The starting design is a nanobody of 116 residues that sits against a mostly helical patch of ClpS, the ATP-dependent Clp protease adapter protein from Gammaproteobacteria. Every structure and outcome described here is computed, and none has been confirmed by experiment.

Target sequence: MSRDNAISIEREKLKDAQRQKTQPPPMYKVLLNNDDYTPMDFVIEVLMQFFNMDAEKAHQIMLTVHYQGKAVCGIFTAEIAETKVMQVNQYARKHNHPLMCTMEQA

Starting design: QLQLVESGGGLVQAGGSMRLSCAASGSIIGYIVGWHRQAPGKQRELVAAIYEKYTLYDDSVKGRFTISRDNTKNTVYLQMNSLKVEDTAVYYCARSRWKAPGPGYWGQGTQVTVSS

Backbone model:
């Protein structure tokens, strides 16, 4: 293999690394999904406790979940979003509620 | 069992105002009450909702419509100002189940027609 071929291959690797470095990290929406059984006050509690919302915002998001089927509660990096989803779902099941927290790429 | 009766609809000129009432046969305290509308050939859509002192409005009506309630009369109101022809629809009142959002009760609807 000639030196020119090795230099060309190395240049392509650098371009690929540059593209990865300049792309923003993927962000994820964390959502609450509507169901017929989870009490409204529990949804408000989850929003305030796990998403640091004040009462006004939490009620607004709860109403959005009810009428639109789901609502975005926050946008996070993948690791943080996964943690929020796990914590909320575990908390809901501990209290015997079917509330589903999910995530999707923003 | 629970009855929701809408009233106050009718014909109004564009730019005008109208107030809808939703009288419930039982308590509205601890429930979400919402106004929805359905135009011909379209899906029913939320207009406004109220739970305690908190409200939610569809973007198309924000600033023009106001939802309010009178707990002593078990009545929810929709004050509609600056009406547009595209507000023409049958307006329905709905109340959630007690302390839960699941499918609740719907009224019969009241027609609102906005003429140009």
């Amino acid at each position: 293999m000639s030196r020119d071929n090795a230099i060309s291959i190395e240049r392509e690797k650098l371009k690929d690394a540059q593209r990865q470095k300049t792309q923003p990290p993927p962000m994820y929406k964390v959502l609450l999904n509507n169901d017929d059984y989870t009490p409204m006050d529990f949804v408000i509690e989850v929003l305030m406790q796990f998403f640091n919302m004040d009462a006004e915002k939490a009620h607004q998001i709860m109403l959005t979940v009810h009428y639109q089927g789901k609502a975005v509660c926050g946008i996070f990096t993948a690791e943080i979003a996964e943690t929020k989803v796990m914590q909320v779902n575990q908390y809901a099941r501990k209290h015997n509620h079917p509330l589903m927290c999910t995530m999707e790429q923003a | 069992q629970l009855q929701l009766v809408e009233s106050g609809g009718g014909l109004v000129q564009a730019g005008g105002s109208m107030r809808l009432s939703c009288a419930a046969s039982g308590s509205i305290i601890g429930y979400i009450v919402g106004w929805h509308r359905q135009a011909p050939g379209k899906q029913r859509e939320l207009v406004a909702a109220i739970y305690e002192k908190y409200t939610l409005y569809d973007d198309s009506v924000k600033g023009r419509f106001t939802i309010s309630r009178d707990n002593t009369k078990n009545t929810v109101y929709l004050q509609m100002n600056s009406l547009k022809v595209e507000d023409t629809a049958v307006y329905y009142c709905a109340r959630s189940r007690w302390k839960a959002p699941g499918p609740g009760y719907w009224g019969q609807g009241t027609q609102v027609t906005v003429s140009s």

Residues are numbered sequentially along each chain, not by an antibody scheme. The binder's Ile32, in CDR1, lies against target Met40, Leu63, His66 and Tyr67, and binder His36, Leu46, Ala49 and Leu56 also gather around that tyrosine. From CDR2, Tyr51 and Tyr54 meet target His59, while CDR3 reaches target Asp36, Met40 and His66. Each step mutates the working design, meaning the best so far, and is compared with it.

What happens when E52D + Y54D places two aspartates in CDR2?

Prediction: The modelled interaction gets much weaker. Binder Glu52 only grazes target His59, but Tyr54 rests against both His59 and Glu56. The variant cannot be placed reliably on the target, perhaps because it loses a ring and brings a negative charge near Glu56.

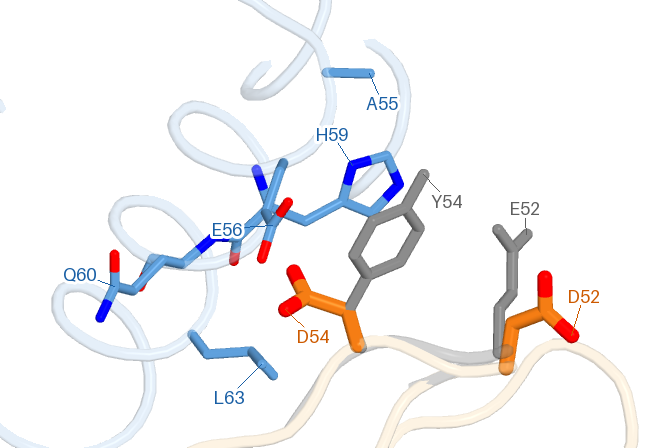
E52D + Y54D is overlaid on the earlier pose, with old side chains gray, new ones orange and target residues, including Glu56 and His59, blue. These views use one predicted model apiece and draw its polar contacts as dashes; a bond that most other predictions lack is treated as absent in the text.

How does the design fare with Y51D + K99G, which shrinks one residue in CDR2 and another in CDR3?

Prediction: The pair is expected to help, and the variant becomes the working design. Binder Tyr51 touches target Met40, His59 and Met62 and hydrogen bonds to Asp41, whereas Asp51 keeps Met62 and hydrogen bonds to His59, a suitable partner for a carboxylate. At binder position 99, a backbone hydrogen bond to target Met40 gives way to bonds with Asn34 and His66.

The pose shifts too: binder Trp98 takes over Met40 from Ile32 and Pro101 and bonds to the backbone of target Thr38. Either mutation could drive this rearrangement.

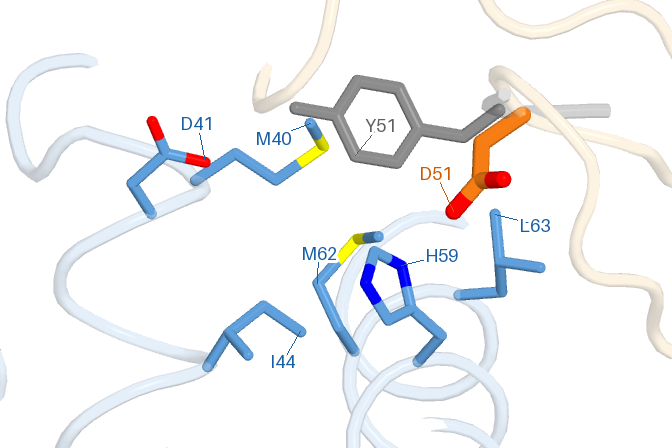
Y51D is shown among target Met40, Asp41, His59 and Met62.

What does G34P + W98Y do, with a proline in CDR1 and a smaller ring in CDR3?

Prediction: It is predicted to destabilize the complex greatly. Binder Gly34 only skims target Tyr67, while Trp98 lies on a largely nonpolar patch of target Pro39, Met40, Val43, Met62, Val65 and His66. No trustworthy pose emerges, and this step alone cannot separate proline's backbone constraint from the change of ring.

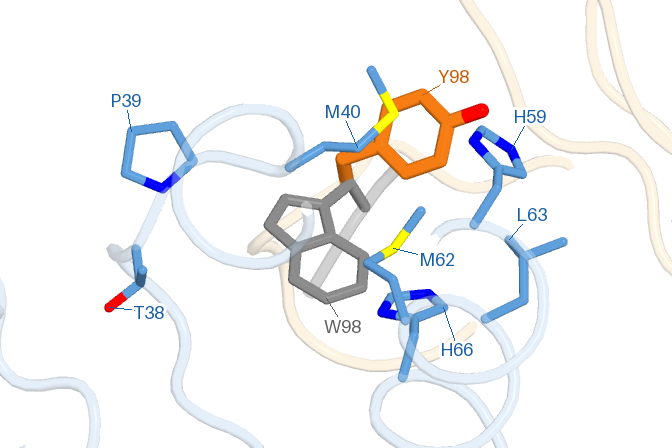
W98Y appears with target Pro39, Met40, Met62 and His66.

Does I32L + D51R, a reshaped CDR1 side chain plus a charge reversal in CDR2, help or hurt?

Prediction: The variant is predicted to bind more weakly. Binder Leu32 keeps target Leu63 and Tyr67 but trades His66 for Met40. Arg51 gives up the hydrogen bond to target His59 for a salt bridge with Asp41, and in the shifted pose binder Trp98 loses target Thr38 and Met40. The new ion pair apparently does not repay these losses.

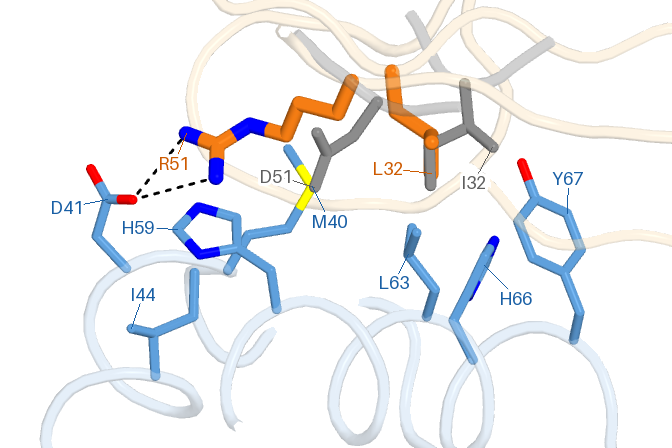
I32L + D51R is drawn with target Met40, Asp41, His59 and Tyr67.

What follows from L56D + G99A, which adds a charge to CDR2 and a methyl group to CDR3?

Prediction: The computed interaction is far weaker, with no dependable pose. Binder Leu56 makes a nonpolar contact with target Leu63 that aspartate would suit poorly. Alanine may also disturb the backbone bonds from Gly99 to target Asn34 and His66.

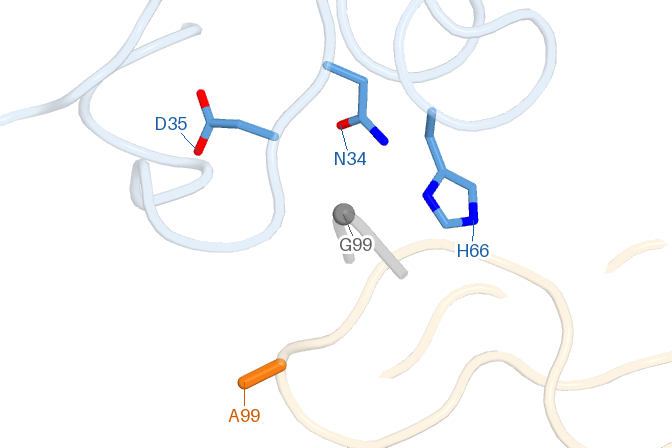
G99A is laid onto the earlier pose beside target Asn34, Asp35 and His66.

What if the CDR3 tyrosine returns with a different partner, as W98Y + A100Q?

Prediction: The modelled interaction gets much stronger, and both mutations enter the working design. Binder Tyr98 retains target Pro39, Met40, Val43, Met62 and His66, though it lacks tryptophan's contacts with Thr38 and Val65. Gln100, like the alanine it replaces, hardly meets the target.

The new contacts lie elsewhere: binder Ser96 hydrogen bonds to target His66, binder Pro101 leans on that histidine, and the backbone of binder Gly34 bonds to target Tyr67. The loop may simply seat better, though neither mutation can claim the credit alone. Since Tyr98 is tolerated here, G34P is the likelier cause of the earlier setback.

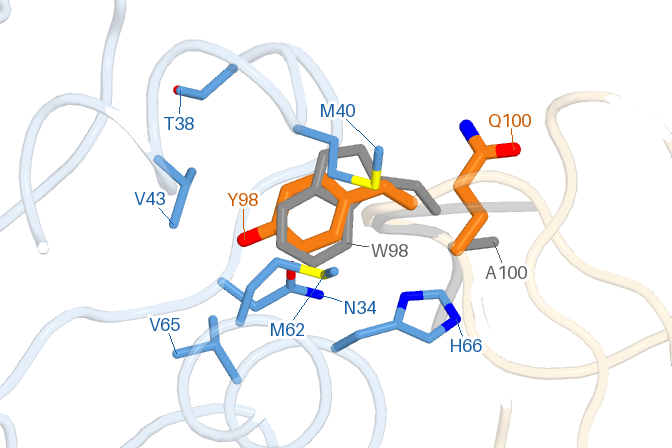
W98Y + A100Q is shown with target Met40, Val43, Met62 and His66.

How does CDR3 respond to Y98M + P101H?

Prediction: These mutations are expected to hurt badly, and the binder's position becomes uncertain. Flexible methionine replaces the ring lying against target Met40, Val43 and Met62, while histidine replaces the proline on target His66 and Tyr67. Both packing and loop rigidity may suffer.

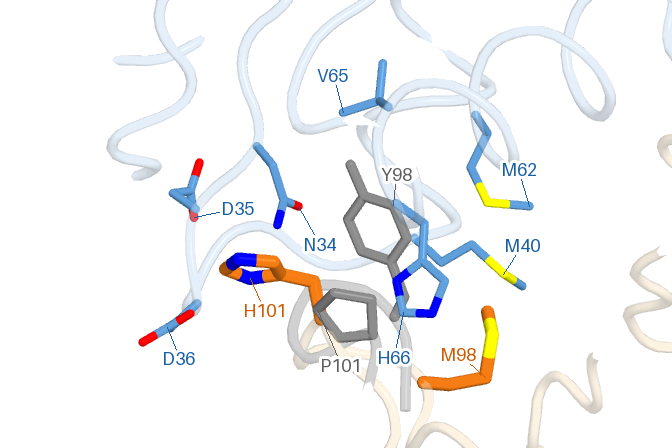
Y98M + P101H is superimposed on the earlier pose near target Asp36, Met40, Met62 and His66.

Where does I32N + A49W lead, with a polar residue in CDR1 and a large one in CDR2?

Prediction: Much weaker binding is predicted, without a credible pose. Binder Ile32 touches target Leu63, His66 and Tyr67, and Ala49 also meets Tyr67. Asparagine probably matches this surface poorly, and tryptophan may not fit where a methyl group does.

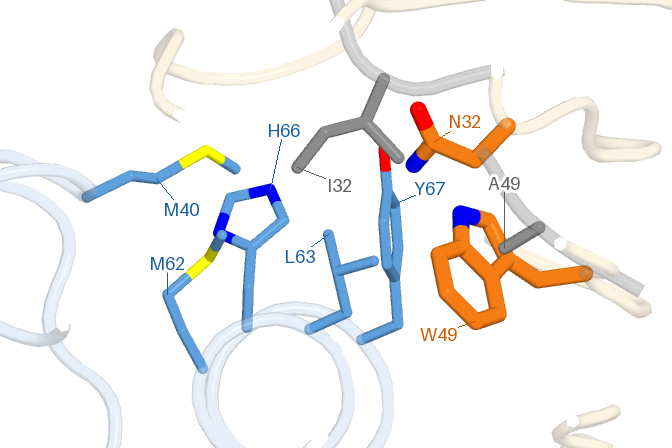
I32N + A49W appears beside target Leu63, His66 and Tyr67.

What comes of Y54E + G99K, which puts an acid in CDR2 and restores the original CDR3 lysine?

Prediction: The complex is predicted to be far less stable, and no clear placement results. Glutamate removes the ring's contact with target Ala55, Glu56 and His59 and may be repelled by Glu56. Binder Lys99 fits the starting pose, but it may not suit the arrangement in which Gly99 bonds to target Asn34 and His66.

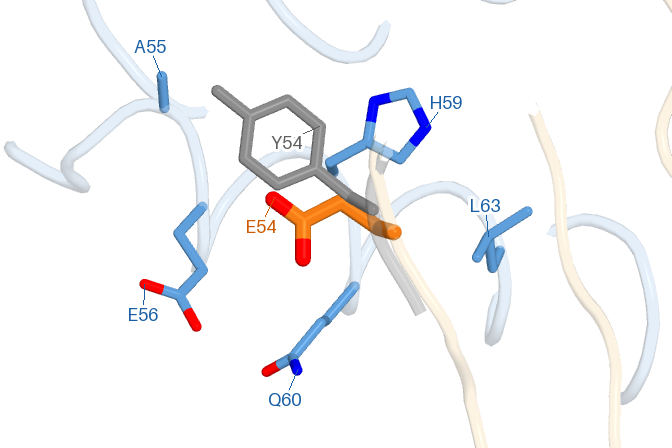
Y54E is drawn with target Ala55, Glu56 and His59.

Which way does G34N + P101L, in CDR1 and CDR3, move the design?

Prediction: The modelled interaction weakens sharply, leaving the pose unresolved. Binder Gly34 bonds through its backbone to target Tyr67, so there may be little room for a side chain. Leucine is nonpolar, but it lacks the ring that Pro101 sets against target His66 and Tyr67.

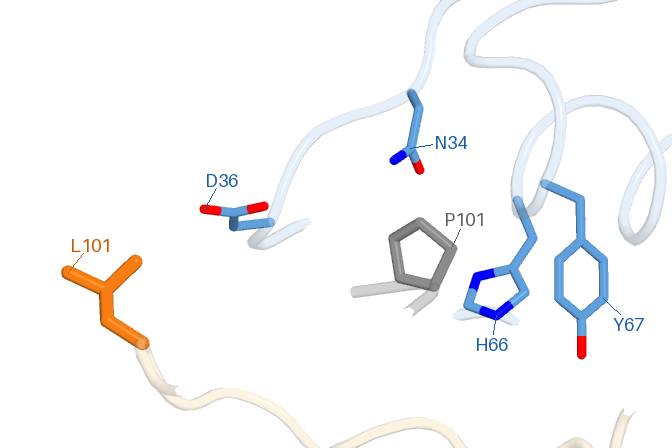
P101L is overlaid on the earlier pose with target Asp36, His66 and Tyr67.

What about Y54W + R97K, keeping an aromatic residue in CDR2 and a positive charge in CDR3?

Prediction: The variant is predicted to bind much more weakly. Binder Trp54 keeps tyrosine's partners and adds a hydrogen bond to target His59, while Lys97, like arginine, only brushes target His66. These local contacts do not explain the drop. Farther off, however, binder Gly34 and Gly99 lose their backbone bonds to the target, which suggests that even conservative mutations can disturb the fit at a distance.

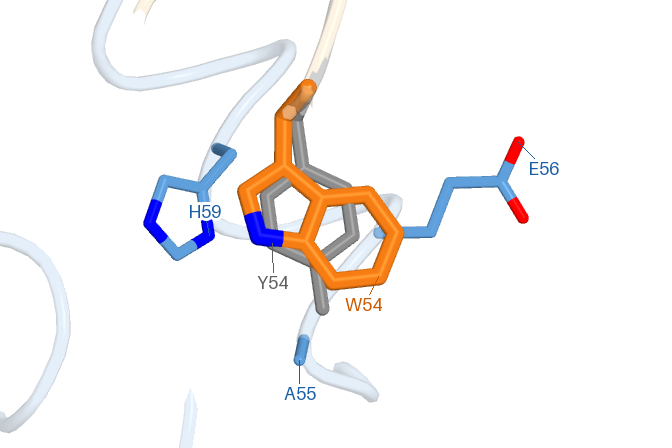
Y54W is shown next to target Ala55, Glu56 and His59.

What is the effect of enlarging two polar CDR3 residues through S96N + Q100R?

Prediction: A large loss of stability is expected, and the binder finds no convincing position. Asparagine may be too long to reproduce the hydrogen bond from Ser96 to target His66. Binder Gln100 only grazes target Asp36 and His66, so its contacts say little about arginine's part.

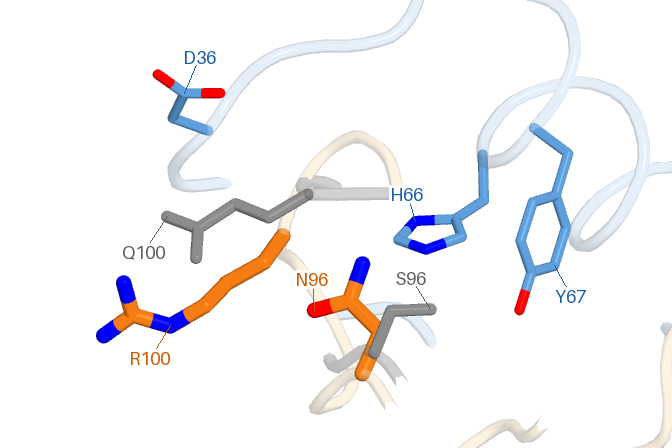
S96N + Q100R appears with target Asp36, His66 and Tyr67.

What difference does T55G + P103K make, removing a CDR2 side chain and replacing a CDR3 proline?

Prediction: The pair is predicted to stabilize the complex and joins the working design. Binder position 55 still only skims target Gln60 and Leu63, and position 103 has no consistent contact before or after. Elsewhere, binder Ile32, Asp51 and Gln100 gain packing against target Met40, His59 and Asp36, respectively, while Pro101 leaves target Tyr67. The benefit seems indirect, possibly arising from freer loop backbones.

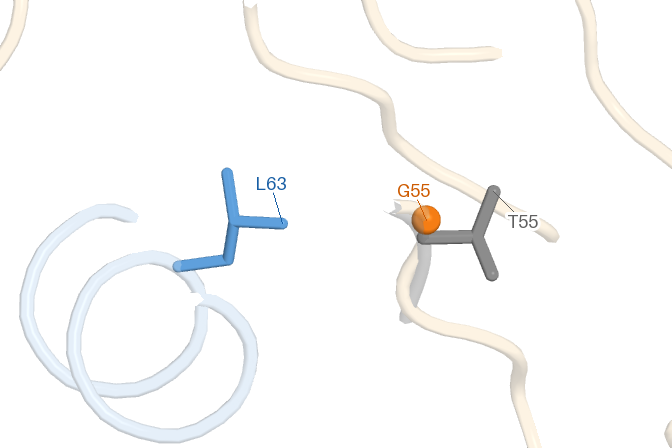
T55G is drawn beside target Leu63.

How does Y54N + G99Y turn out, taking a tyrosine from CDR2 and adding one to CDR3?

Prediction: Computed binding falls steeply, and no reliable pose remains. Asparagine offers less surface to target Ala55, Glu56 and His59. A bulky ring at binder position 99 could also keep the backbone away from target Asn34 and His66.

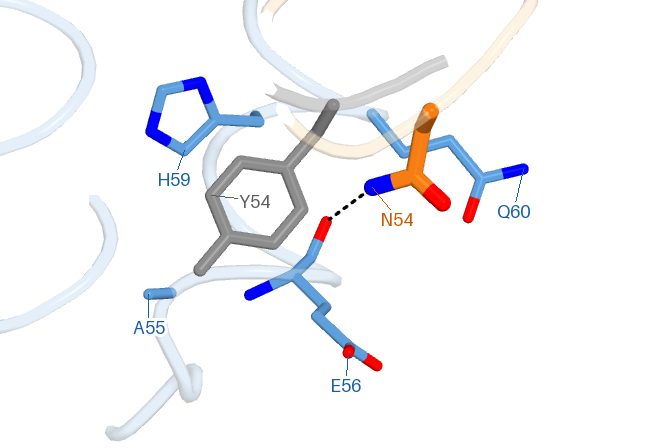
Y54N is shown with target Ala55, Glu56, His59 and Gln60.

What happens when G34M + Y98L brings nonpolar side chains into CDR1 and CDR3?

Prediction: This is expected to hurt greatly, with the placement left in doubt. Methionine may crowd the space near target Tyr67, and leucine may not cover the target patch around Met40 and Met62 as the tyrosine ring does.

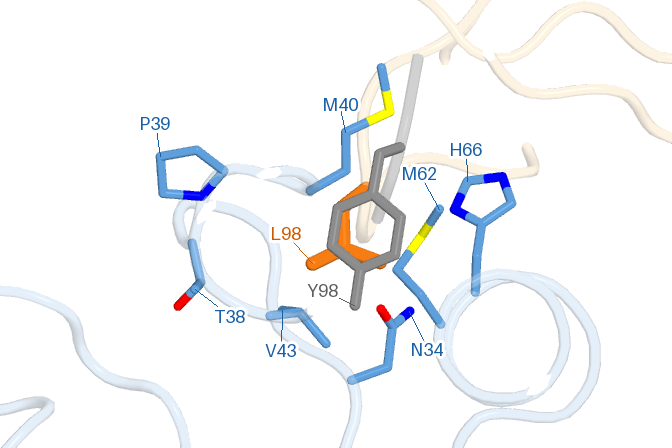
Y98L appears among target Pro39, Met40, Val43, Met62 and His66.

And how do two neighboring polar residues in CDR3, from Y98S + G99N, fare?

Prediction: The modelled interaction gets much weaker. Binder Ser98 hydrogen bonds to the backbone of target Thr38 but gives up all the ring's packing. Asn99 loses glycine's bonds to target Asn34 and His66 and merely brushes Asp36 and Tyr37. Binder Gln100 and Pro101 also lose their packing, and new contacts by Ile32 and Asp51 apparently cannot make up for a loosened CDR3.

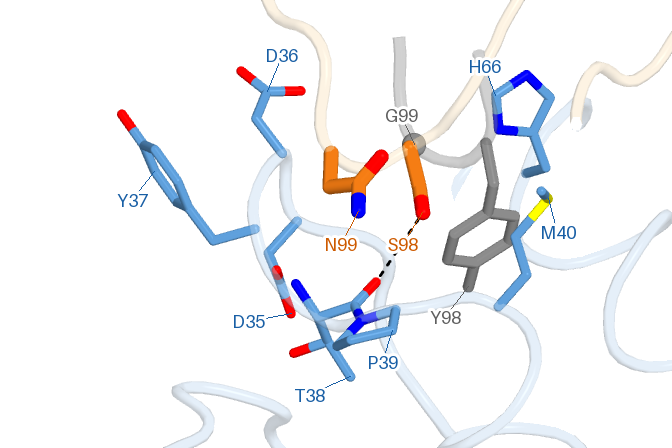
Y98S + G99N is drawn with target Asp36, Tyr37, Thr38, Met40 and His66.

The best design overall carries Y51D + T55G + W98Y + K99G + A100Q + P103K. It is predicted to bind much more tightly than the starting design, and its interface is modelled with confidence.

Final design: QLQLVESGGGLVQAGGSMRLSCAASGSIIGYIVGWHRQAPGKQRELVAAIDEKYGLYDDSVKGRFTISRDNTKNTVYLQMNSLKVEDTAVYYCARSRYGQPGKGYWGQGTQVTVSS

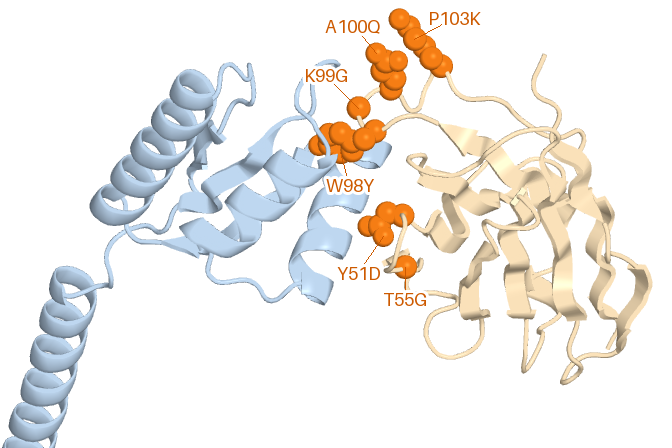
The whole final complex has the target in pale blue and the binder in pale orange, with side chains that differ from the start as orange spheres.

Against this target, the predictions favor an aromatic residue at binder position 98, tyrosine in the best design, covering target Pro39, Met40, Val43, Met62 and His66. They also favor compact neighbors around target His66: Ser96 for a hydrogen bond, Gly99 for backbone bonds that include target Asn34, and Pro101 for packing. Binder Gln100 adds a contact with target Asp36.

Outside CDR3, the favored binder offers nonpolar Ile32 and Leu56 to target Leu63 and surrounds target Tyr67 with Ile32, His36, Leu46 and a small Ala49. It meets target His59 with a short, acidic Asp51 and the ring of Tyr54. Gly55 and Lys103 appear to help as a pair, despite little direct contact.

The predictions argue against adding bulk at binder positions 34, 49 and 99, removing the ring at 98, replacing Tyr54 or Pro101, placing arginine at 51, or making 32 and 56 polar. Because the mutations all come in pairs, each warning about a single position remains an inference.